A tryptophan stands out among the leucines and phenylalanines of a largely helical, hydrophobic site on the target, a bacterial protein with an N-terminal PadR transcription regulator domain. The binder is a 76-residue minibinder. All structures and binding outcomes here are computer predictions, not measurements.

Target sequence: MLNKQEILRGLTDTLILGRLYSKDSYGYEINKQIHQKSSSLFQLTEATLYTAFRRLEAAGLLTSYWGDGDTGARRRYYSITKTGKKLYRENVNDWEGFSAAISGLLEL

Starting binder: SSSESSEEDRRMMAFLRRMFEEVSGSLSEEGREALRSLLNMAQSFADDENEEARQFARLLMPYIPWLLSRVAARAQ

In silico complex, binder last:
């Protein structure tokens, strides 16, 4: 069984990759959408978020680039890689399998 | 992260355990163990000093009562 730290990391990675699956984005926007889509139940700290970006980029799951903001300030955009999309799909599939098993044990 | 949020988590966990007790008689041994394991996992994350772990417990909080309500509806 996975320990708690591995579960939290997998959740964090999947939430970030999910926000980037179809569109590049930047840290503030990514975290804002995670918070909104979780009905305000989940929000990463900035430290955890940017640590995860570094880890995911180092693992080849994301790339990043500087984009021009409409105020002239630069923003760091992240783009999901093919390997990142594969990991996201695997994680979602694992969750779906877990959920189905629970429902089966409960005869639902 | 605040003591108010932690108290809300404790109240929710107590409610979920009461719901579990109410439906446990209609579950197989395997179903009972699966729900108990989910409740124990949610409790472990809710008690964690790490705020993100506590937030994970809160993501489980809609899922567990949804399962419990479906079990209760099926038992009728």
């Amino acid at each position: 069984m996975l320990n708690k730290q591995e579960i939290l990391r997998g959740l964090t990675d999947t939430l970030i990759l999910g926000r980037l699956y179809s569109k590049d984005s930047y840290g503030y926007e990514i975290n804002k959408q995670i918070h909104q889509k979780s009905s305000s139940l989940f929000q990463l700290t900035e430290a955890t978020l940017y640590t995860a970006f570094r880890r995911l980029e180092a693992a080849g799951l994301l790339t990043s680039y500087w984009g021009d903001g409409d105020t002239g300030a630069r923003r760091r955009y992240y783009s999901i890689t093919k390997t990142g999309k594969k990991l996201y799909r695997e994680n979602v599939n694992d969750w779906e399998g877990f959920s189905a098993a629970i429902s089966g044990l409960l005869e639902l | 992260s605040s003591s108010e949020s932690s108290e809300e988590d404790r109240r929710m966990m107590a409610f979920l355990r009461r719901m579990f007790e109410e439906v446990s008689g209609s579950l197989s041994e395997e179903g009972r163990e699966a729900l108990r394991s989910l409740l124990n996992m949610a409790q472990s994350f809710a008690d964690d000093e790490n705020e993100e772990a506590r937030q994970f417990a809160r993501l489980l909080m809609p899922y567990i009562p949804w399962l419990l309500s479906r079990v209760a509806a099926r038992a009728q």

Each step makes one or more replacements in the binder and is compared with the reference, the best design so far.

## Step 1: Position 35

What does L35→V do in the binder's second helix? Predicted affinity is higher, and the variant becomes the reference. The starting design has no reliable placement on the target, whereas V35 now rests against target L106. Valine suits that nonpolar neighbour, but with no earlier pose to compare, the cause of the gain is unclear.

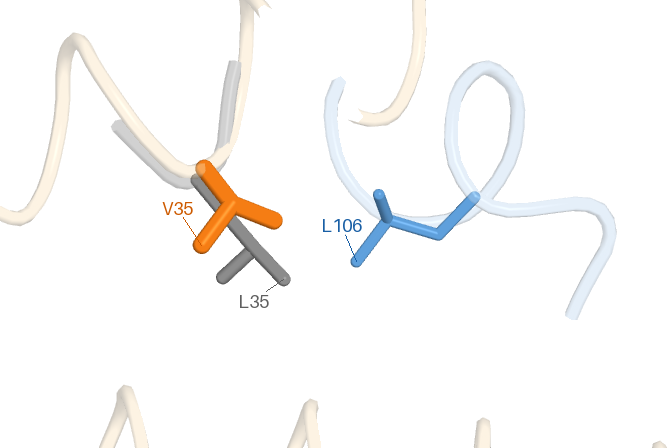
L35→V beside target L106, with the old side chain gray, the new one orange and the target blue. Each close-up shows one of several predicted models, with close polar atoms joined by dashes; the text counts only contacts that most of the models share.

## Step 2: Position 71

How does V71→F fare in the third helix? It is predicted to bind far more weakly and is dropped. V71 nestles against target L106 and L108, while the variant cannot be placed with confidence. The ring is probably too bulky for the space valine fills.

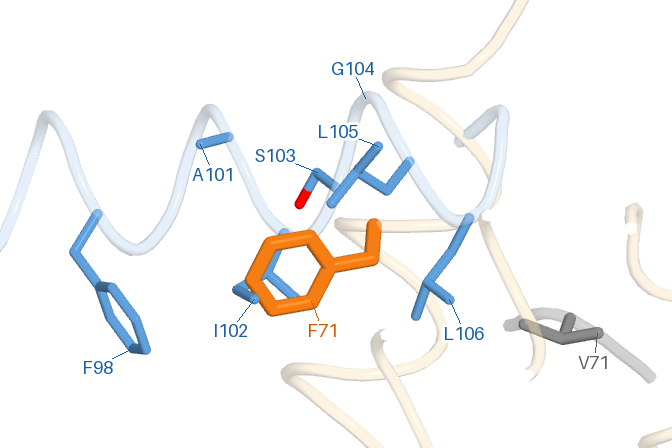
V71→F laid onto the earlier design's pose, near target F98, I102, L105 and L106.

## Step 3: Position 63

What follows from Y63→W, also in the third helix? Predicted affinity is much lower, so tyrosine stays. Y63 lies against target W95, and with tryptophan the pose becomes uncertain. Both residues are aromatic, which suggests that the site needs something more particular to tyrosine.

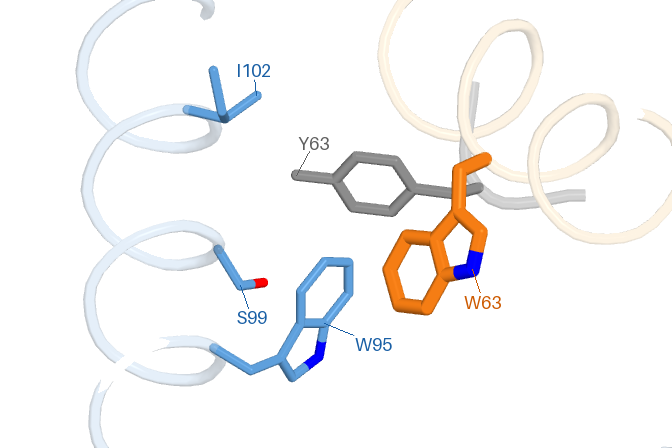
Y63→W with target W95, S99 and I102.

## Step 4: Position 31

What happens with G31→D in the second helix? The design is predicted to bind much more weakly, and glycine is retained. G31 only grazes target L105 and L106, and the variant has no dependable pose. Aspartate likely forces both bulk and charge against these leucines.

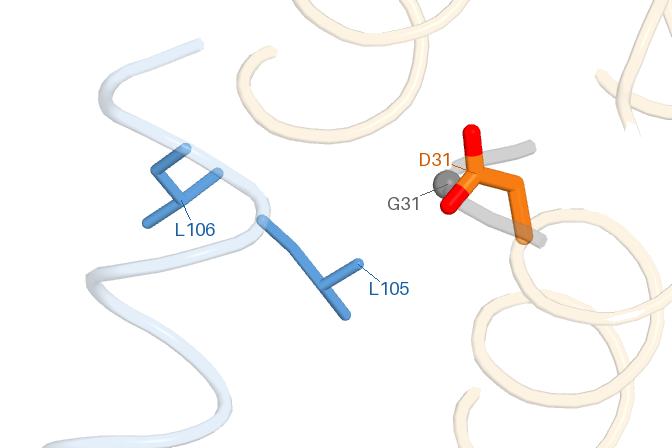
G31→D beside target L105 and L106.

## Step 5: Position 6

Does S6→V matter in the first helix? It is predicted to bind more tightly and is carried forward. Neither serine nor valine keeps steady contact with the target, so the contacts do not explain the gain.

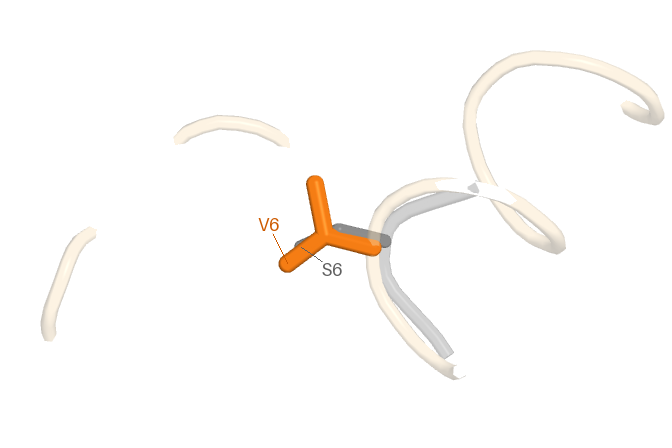
S6→V, with no target residue close enough to draw.

## Step 6: Positions 35, 47 and 65

What comes of V35→L + D47→E + P65→K? Predicted affinity is higher, and all three enter the reference. The restored L35 meets target L106 just as valine does, while binder A34 loses contact with target L105. Positions 47 and 65 make no lasting target contact before or after.

Removing proline may steady the third helix, but no single replacement can be credited. Leucine at 35 is evidently compatible with the modelled interface.

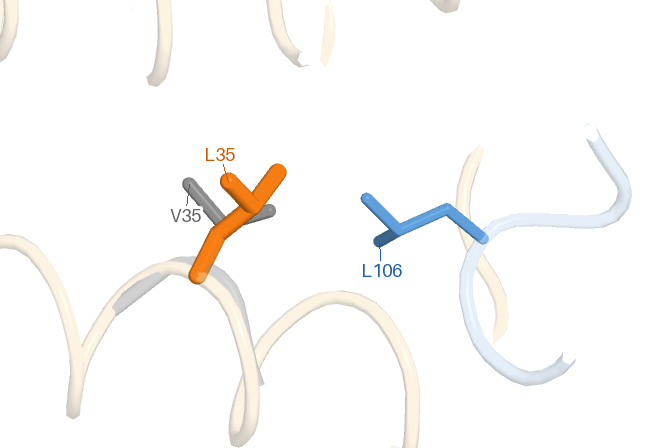
V35→L beside target L106.

## Step 7: Position 5

What is the effect of S5→E in the first helix? Predicted affinity is about the same, and the reference stands. Neither residue engages the target steadily, so the added charge presumably faces solvent.

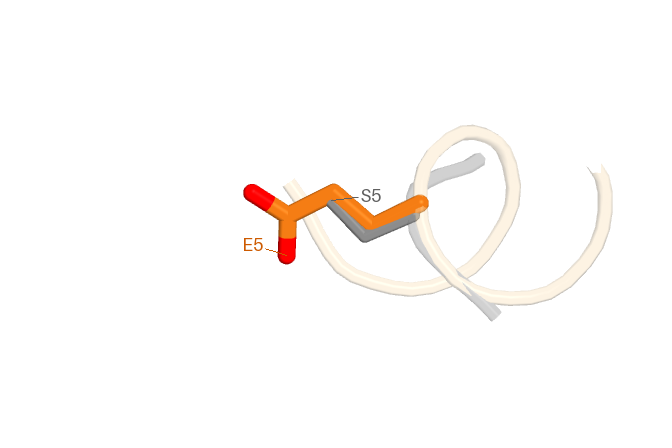
S5→E, with no target residue within drawing range.

## Step 8: Position 63

How does Y63→F compare? Predicted affinity is far lower, and the replacement is rejected. The ring still meets target W95, but binder L38 loses contact with target I102. Only a hydroxyl is removed, and it has no evident hydrogen bond to the target in this reference, so the size of the loss is hard to explain.

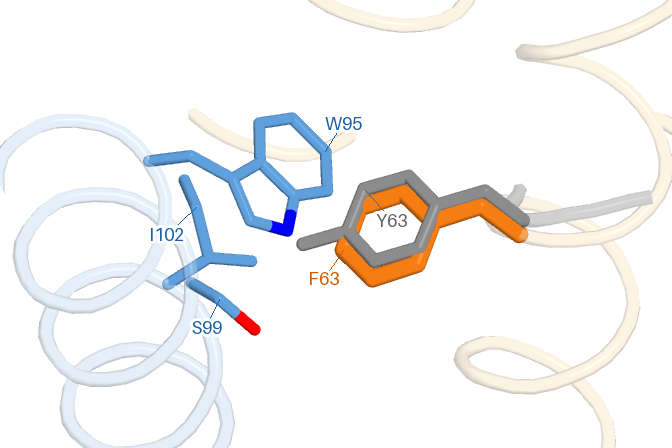
Y63→F with target W95, S99 and I102.

## Step 9: Positions 20 and 52

What does F20→Y + E52→L bring? Predicted affinity is essentially unchanged, and neither is kept. Position 20, in the first helix, has no steady target contact either way.

In the third helix, E52 touches target L44, T45 and T48 and hydrogen-bonds to both threonines, including the T45 backbone. L52 instead lies against target L8, F42 and L44, and binder A53 takes over from F56 in touching target L8. New nonpolar contact may offset the lost bonds, though the paired replacement clouds that reading.

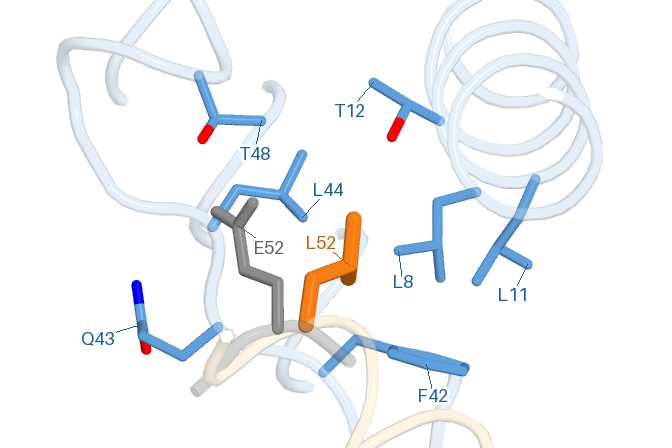
E52→L among target L8, F42, L44 and T48.

## Step 10: Position 62

What about P62→V in the third helix? The variant is predicted to bind more tightly and becomes the reference. Proline has no steady target contact, while valine brushes target L41. That light touch may help, as may restoring the backbone NH that proline lacks for helical hydrogen bonding.

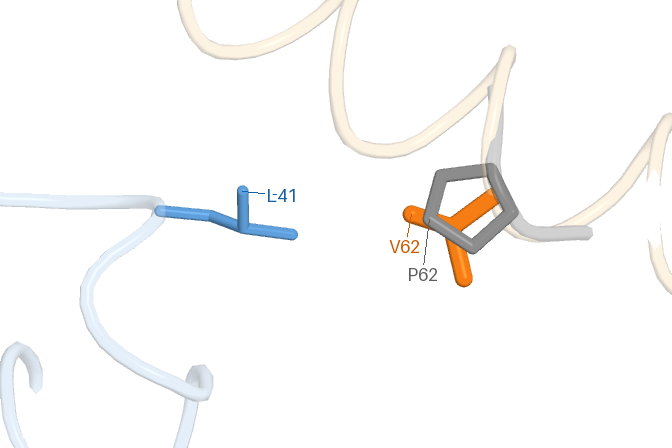
P62→V beside target L41.

## Step 11: Positions 53, 55 and 70

How does the third helix respond to A53→L + Q55→I + R70→Q? Predicted affinity is much lower, and the set is discarded. In the reference, A53 skims target L8, R70 leans on target L108, and Q55 touches target F42 while hydrogen-bonding to the backbone of target Q43.

The variant has no trustworthy pose. Isoleucine's side chain cannot make that bond, and leucine may crowd target L8, but the effects cannot be separated.

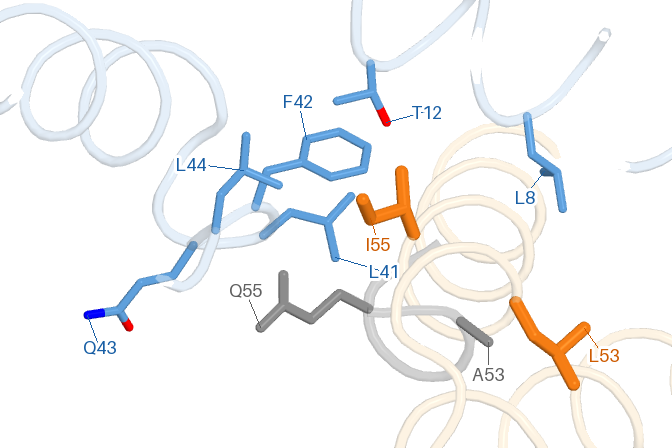
Q55→I + A53→L near target L8, F42 and Q43.

## Step 12: Positions 3 and 52

What results from S3→P + E52→L? This design is predicted to bind more tightly, and both replacements are adopted. Position 3, in the first helix, stays clear of the target. E52 touches target L44 and T48 and hydrogen-bonds to the latter, whereas L52 settles against target L8 and F42. Binder Y63 also gains a hydrogen bond to target S99.

Leucine suits its nonpolar neighbours, but step 9 includes it with no predicted gain, so it cannot take sole credit.

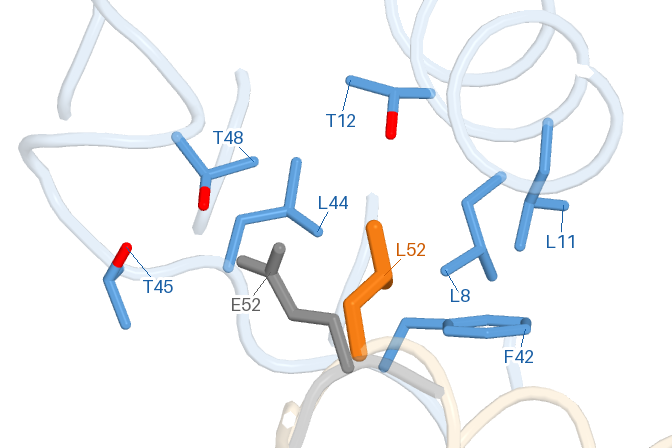
E52→L with target L8, F42, L44 and T48.

## Step 13: Position 35

Where does L35→W lead? Predicted affinity is far lower, and leucine remains. L35 sits against target L106, while the tryptophan variant finds no convincing pose. A spot that accommodates valine or leucine probably lacks room for a double ring.

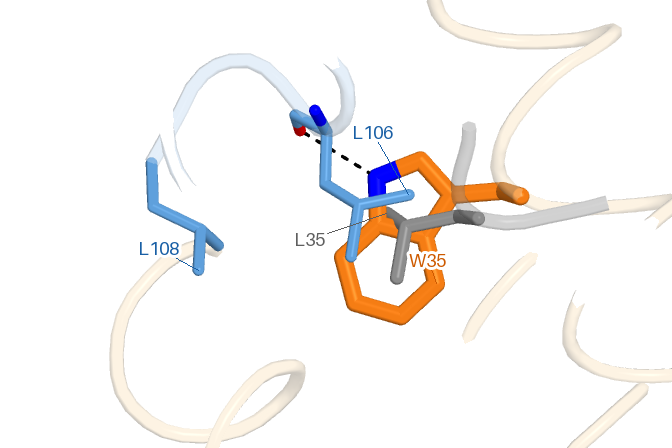
L35→W near target L106 and L108.

## Step 14: Position 59

What does L59→W change in the third helix? Predicted affinity holds roughly level, so the reference is retained. Tryptophan preserves leucine's contacts with target L41 and F42 and also reaches target W95. There seems to be room here, but the extra contact brings no predicted advantage.

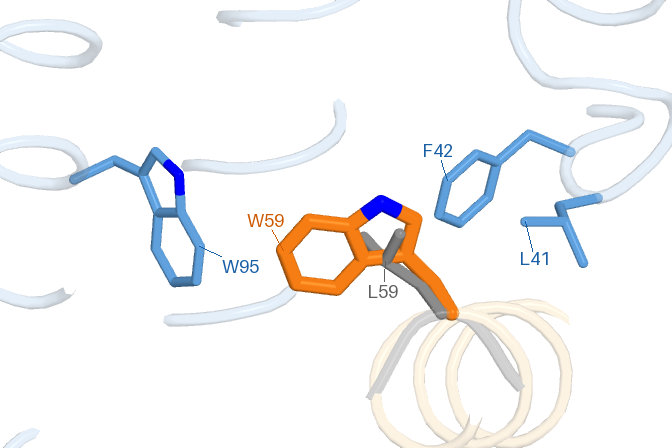
L59→W with target L41, F42 and W95.

## Step 15: Position 28

Does S28→A matter in the loop before the second helix? It is predicted to bind about as tightly and is not adopted. Serine's faint contact with target L105 disappears, as does the hydrogen bond from binder Y63 to target S99. Neither appears essential.

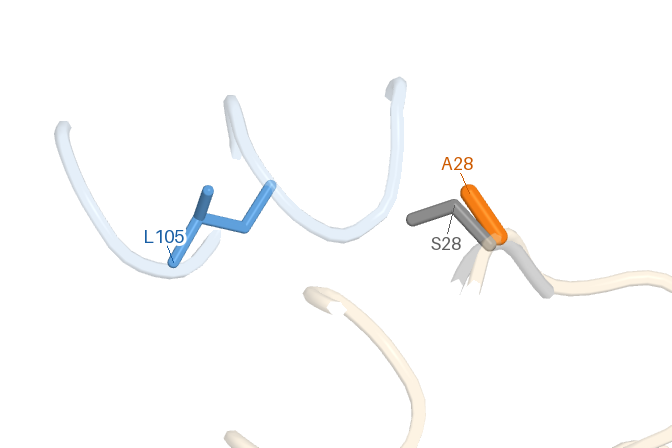
S28→A near target L105.

## Step 16: Position 63

What does Y63→F do in the current reference? It is predicted to bind more weakly, so tyrosine stays. Phenylalanine keeps contact with target W95 but cannot hydrogen-bond to target S99, and a new bond from binder R70 to target S103 does not make up the difference.

The missing bond is unlikely to be the whole explanation: step 15 loses it at little predicted cost, and step 8 favors tyrosine without it.

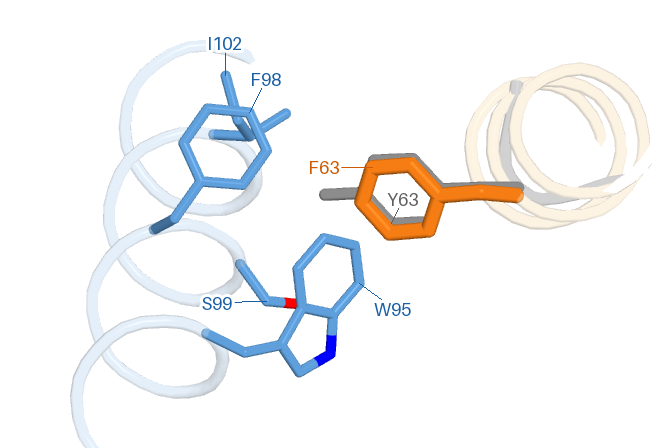
Y63→F with target W95, F98, S99 and I102.

## Step 17: Positions 38 and 45

How does L38→R + F45→L play out in the second helix? Predicted affinity is much lower, and both are rejected. L38 fits against target F98 and I102, and F45 covers target K4, I7 and L8. The variant's placement is uncertain. Arginine brings charge to a greasy patch and leucine offers less surface than phenylalanine, so either or both could be responsible.

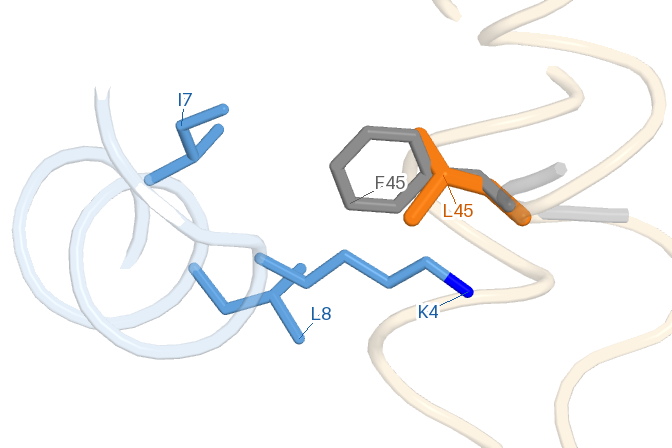
F45→L beside target K4, I7 and L8.

## Step 18: Position 52

What happens with L52→K? The variant is predicted to bind more weakly and is set aside. Lysine still touches target L8 and F42 and extends to target T48, while binder Y63 loses its bond to target S99. Its positive charge probably suits the nonpolar patch less well than leucine does, and it forms none of glutamate's threonine hydrogen bonds.

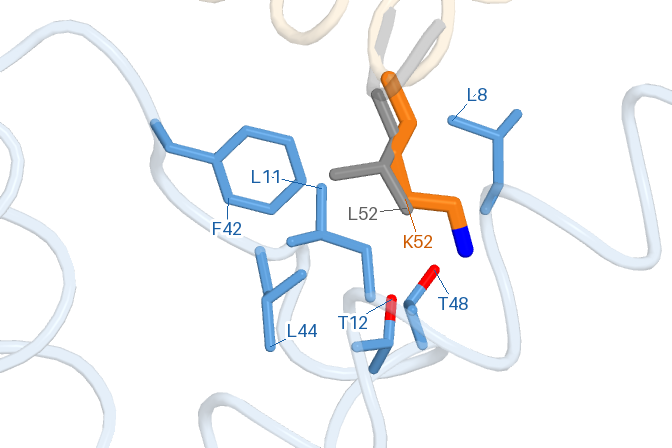
L52→K among target L8, F42, L44 and T48.

## What the target wants

The best design comes from step 12 and carries S3→P + S6→V + D47→E + E52→L + P62→V + P65→K. It has a confidently modelled interface and is predicted to bind far more tightly than the start.

Final binder: SSPESVEEDRRMMAFLRRMFEEVSGSLSEEGREALRSLLNMAQSFAEDENELARQFARLLMVYIKWLLSRVAARAQ

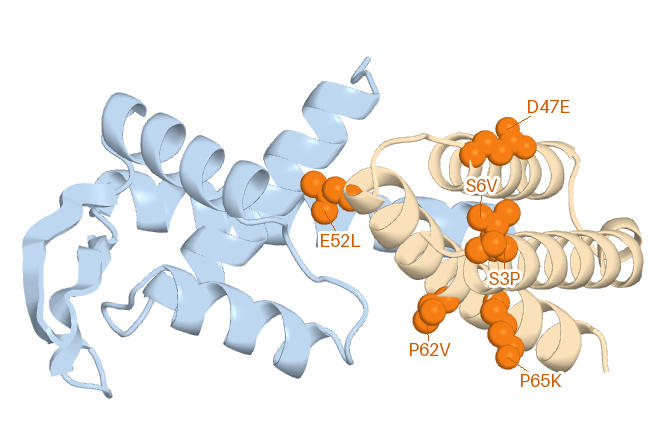
The final complex, with the target pale blue, the binder pale orange and side chains that differ from the start as orange spheres.

The predictions favor a closely fitted hydrophobic face built from the binder's second and third helices. Binder L27, L35, L38, L67 and V71 supply aliphatic side chains to the patch formed by target F98, I102, L106 and L108. Binder F45, L52, F56 and L59 cover target I7, L8, L11, L41 and F42. At binder position 63, against target W95, tyrosine is preferred over both aromatic alternatives.

Polar residues complete the modelled interface. Binder S44 hydrogen-bonds to target K4, and binder D48 forms a salt bridge with it. Binder Q55 bonds to the backbone of target Q43, while binder R74 pairs with target E107 and bonds to the backbone of target L106. Their individual contributions remain untested.

On the binder, the predictions argue against large rings at 35 and 71, aspartate at 31 and lysine at 52, and more tentatively against changing 38 and 45 together or 53, 55 and 70 together. They tolerate extra bulk at 59 and favor a third helix without prolines at 62 and 65, although only the replacement at 62 is tested alone.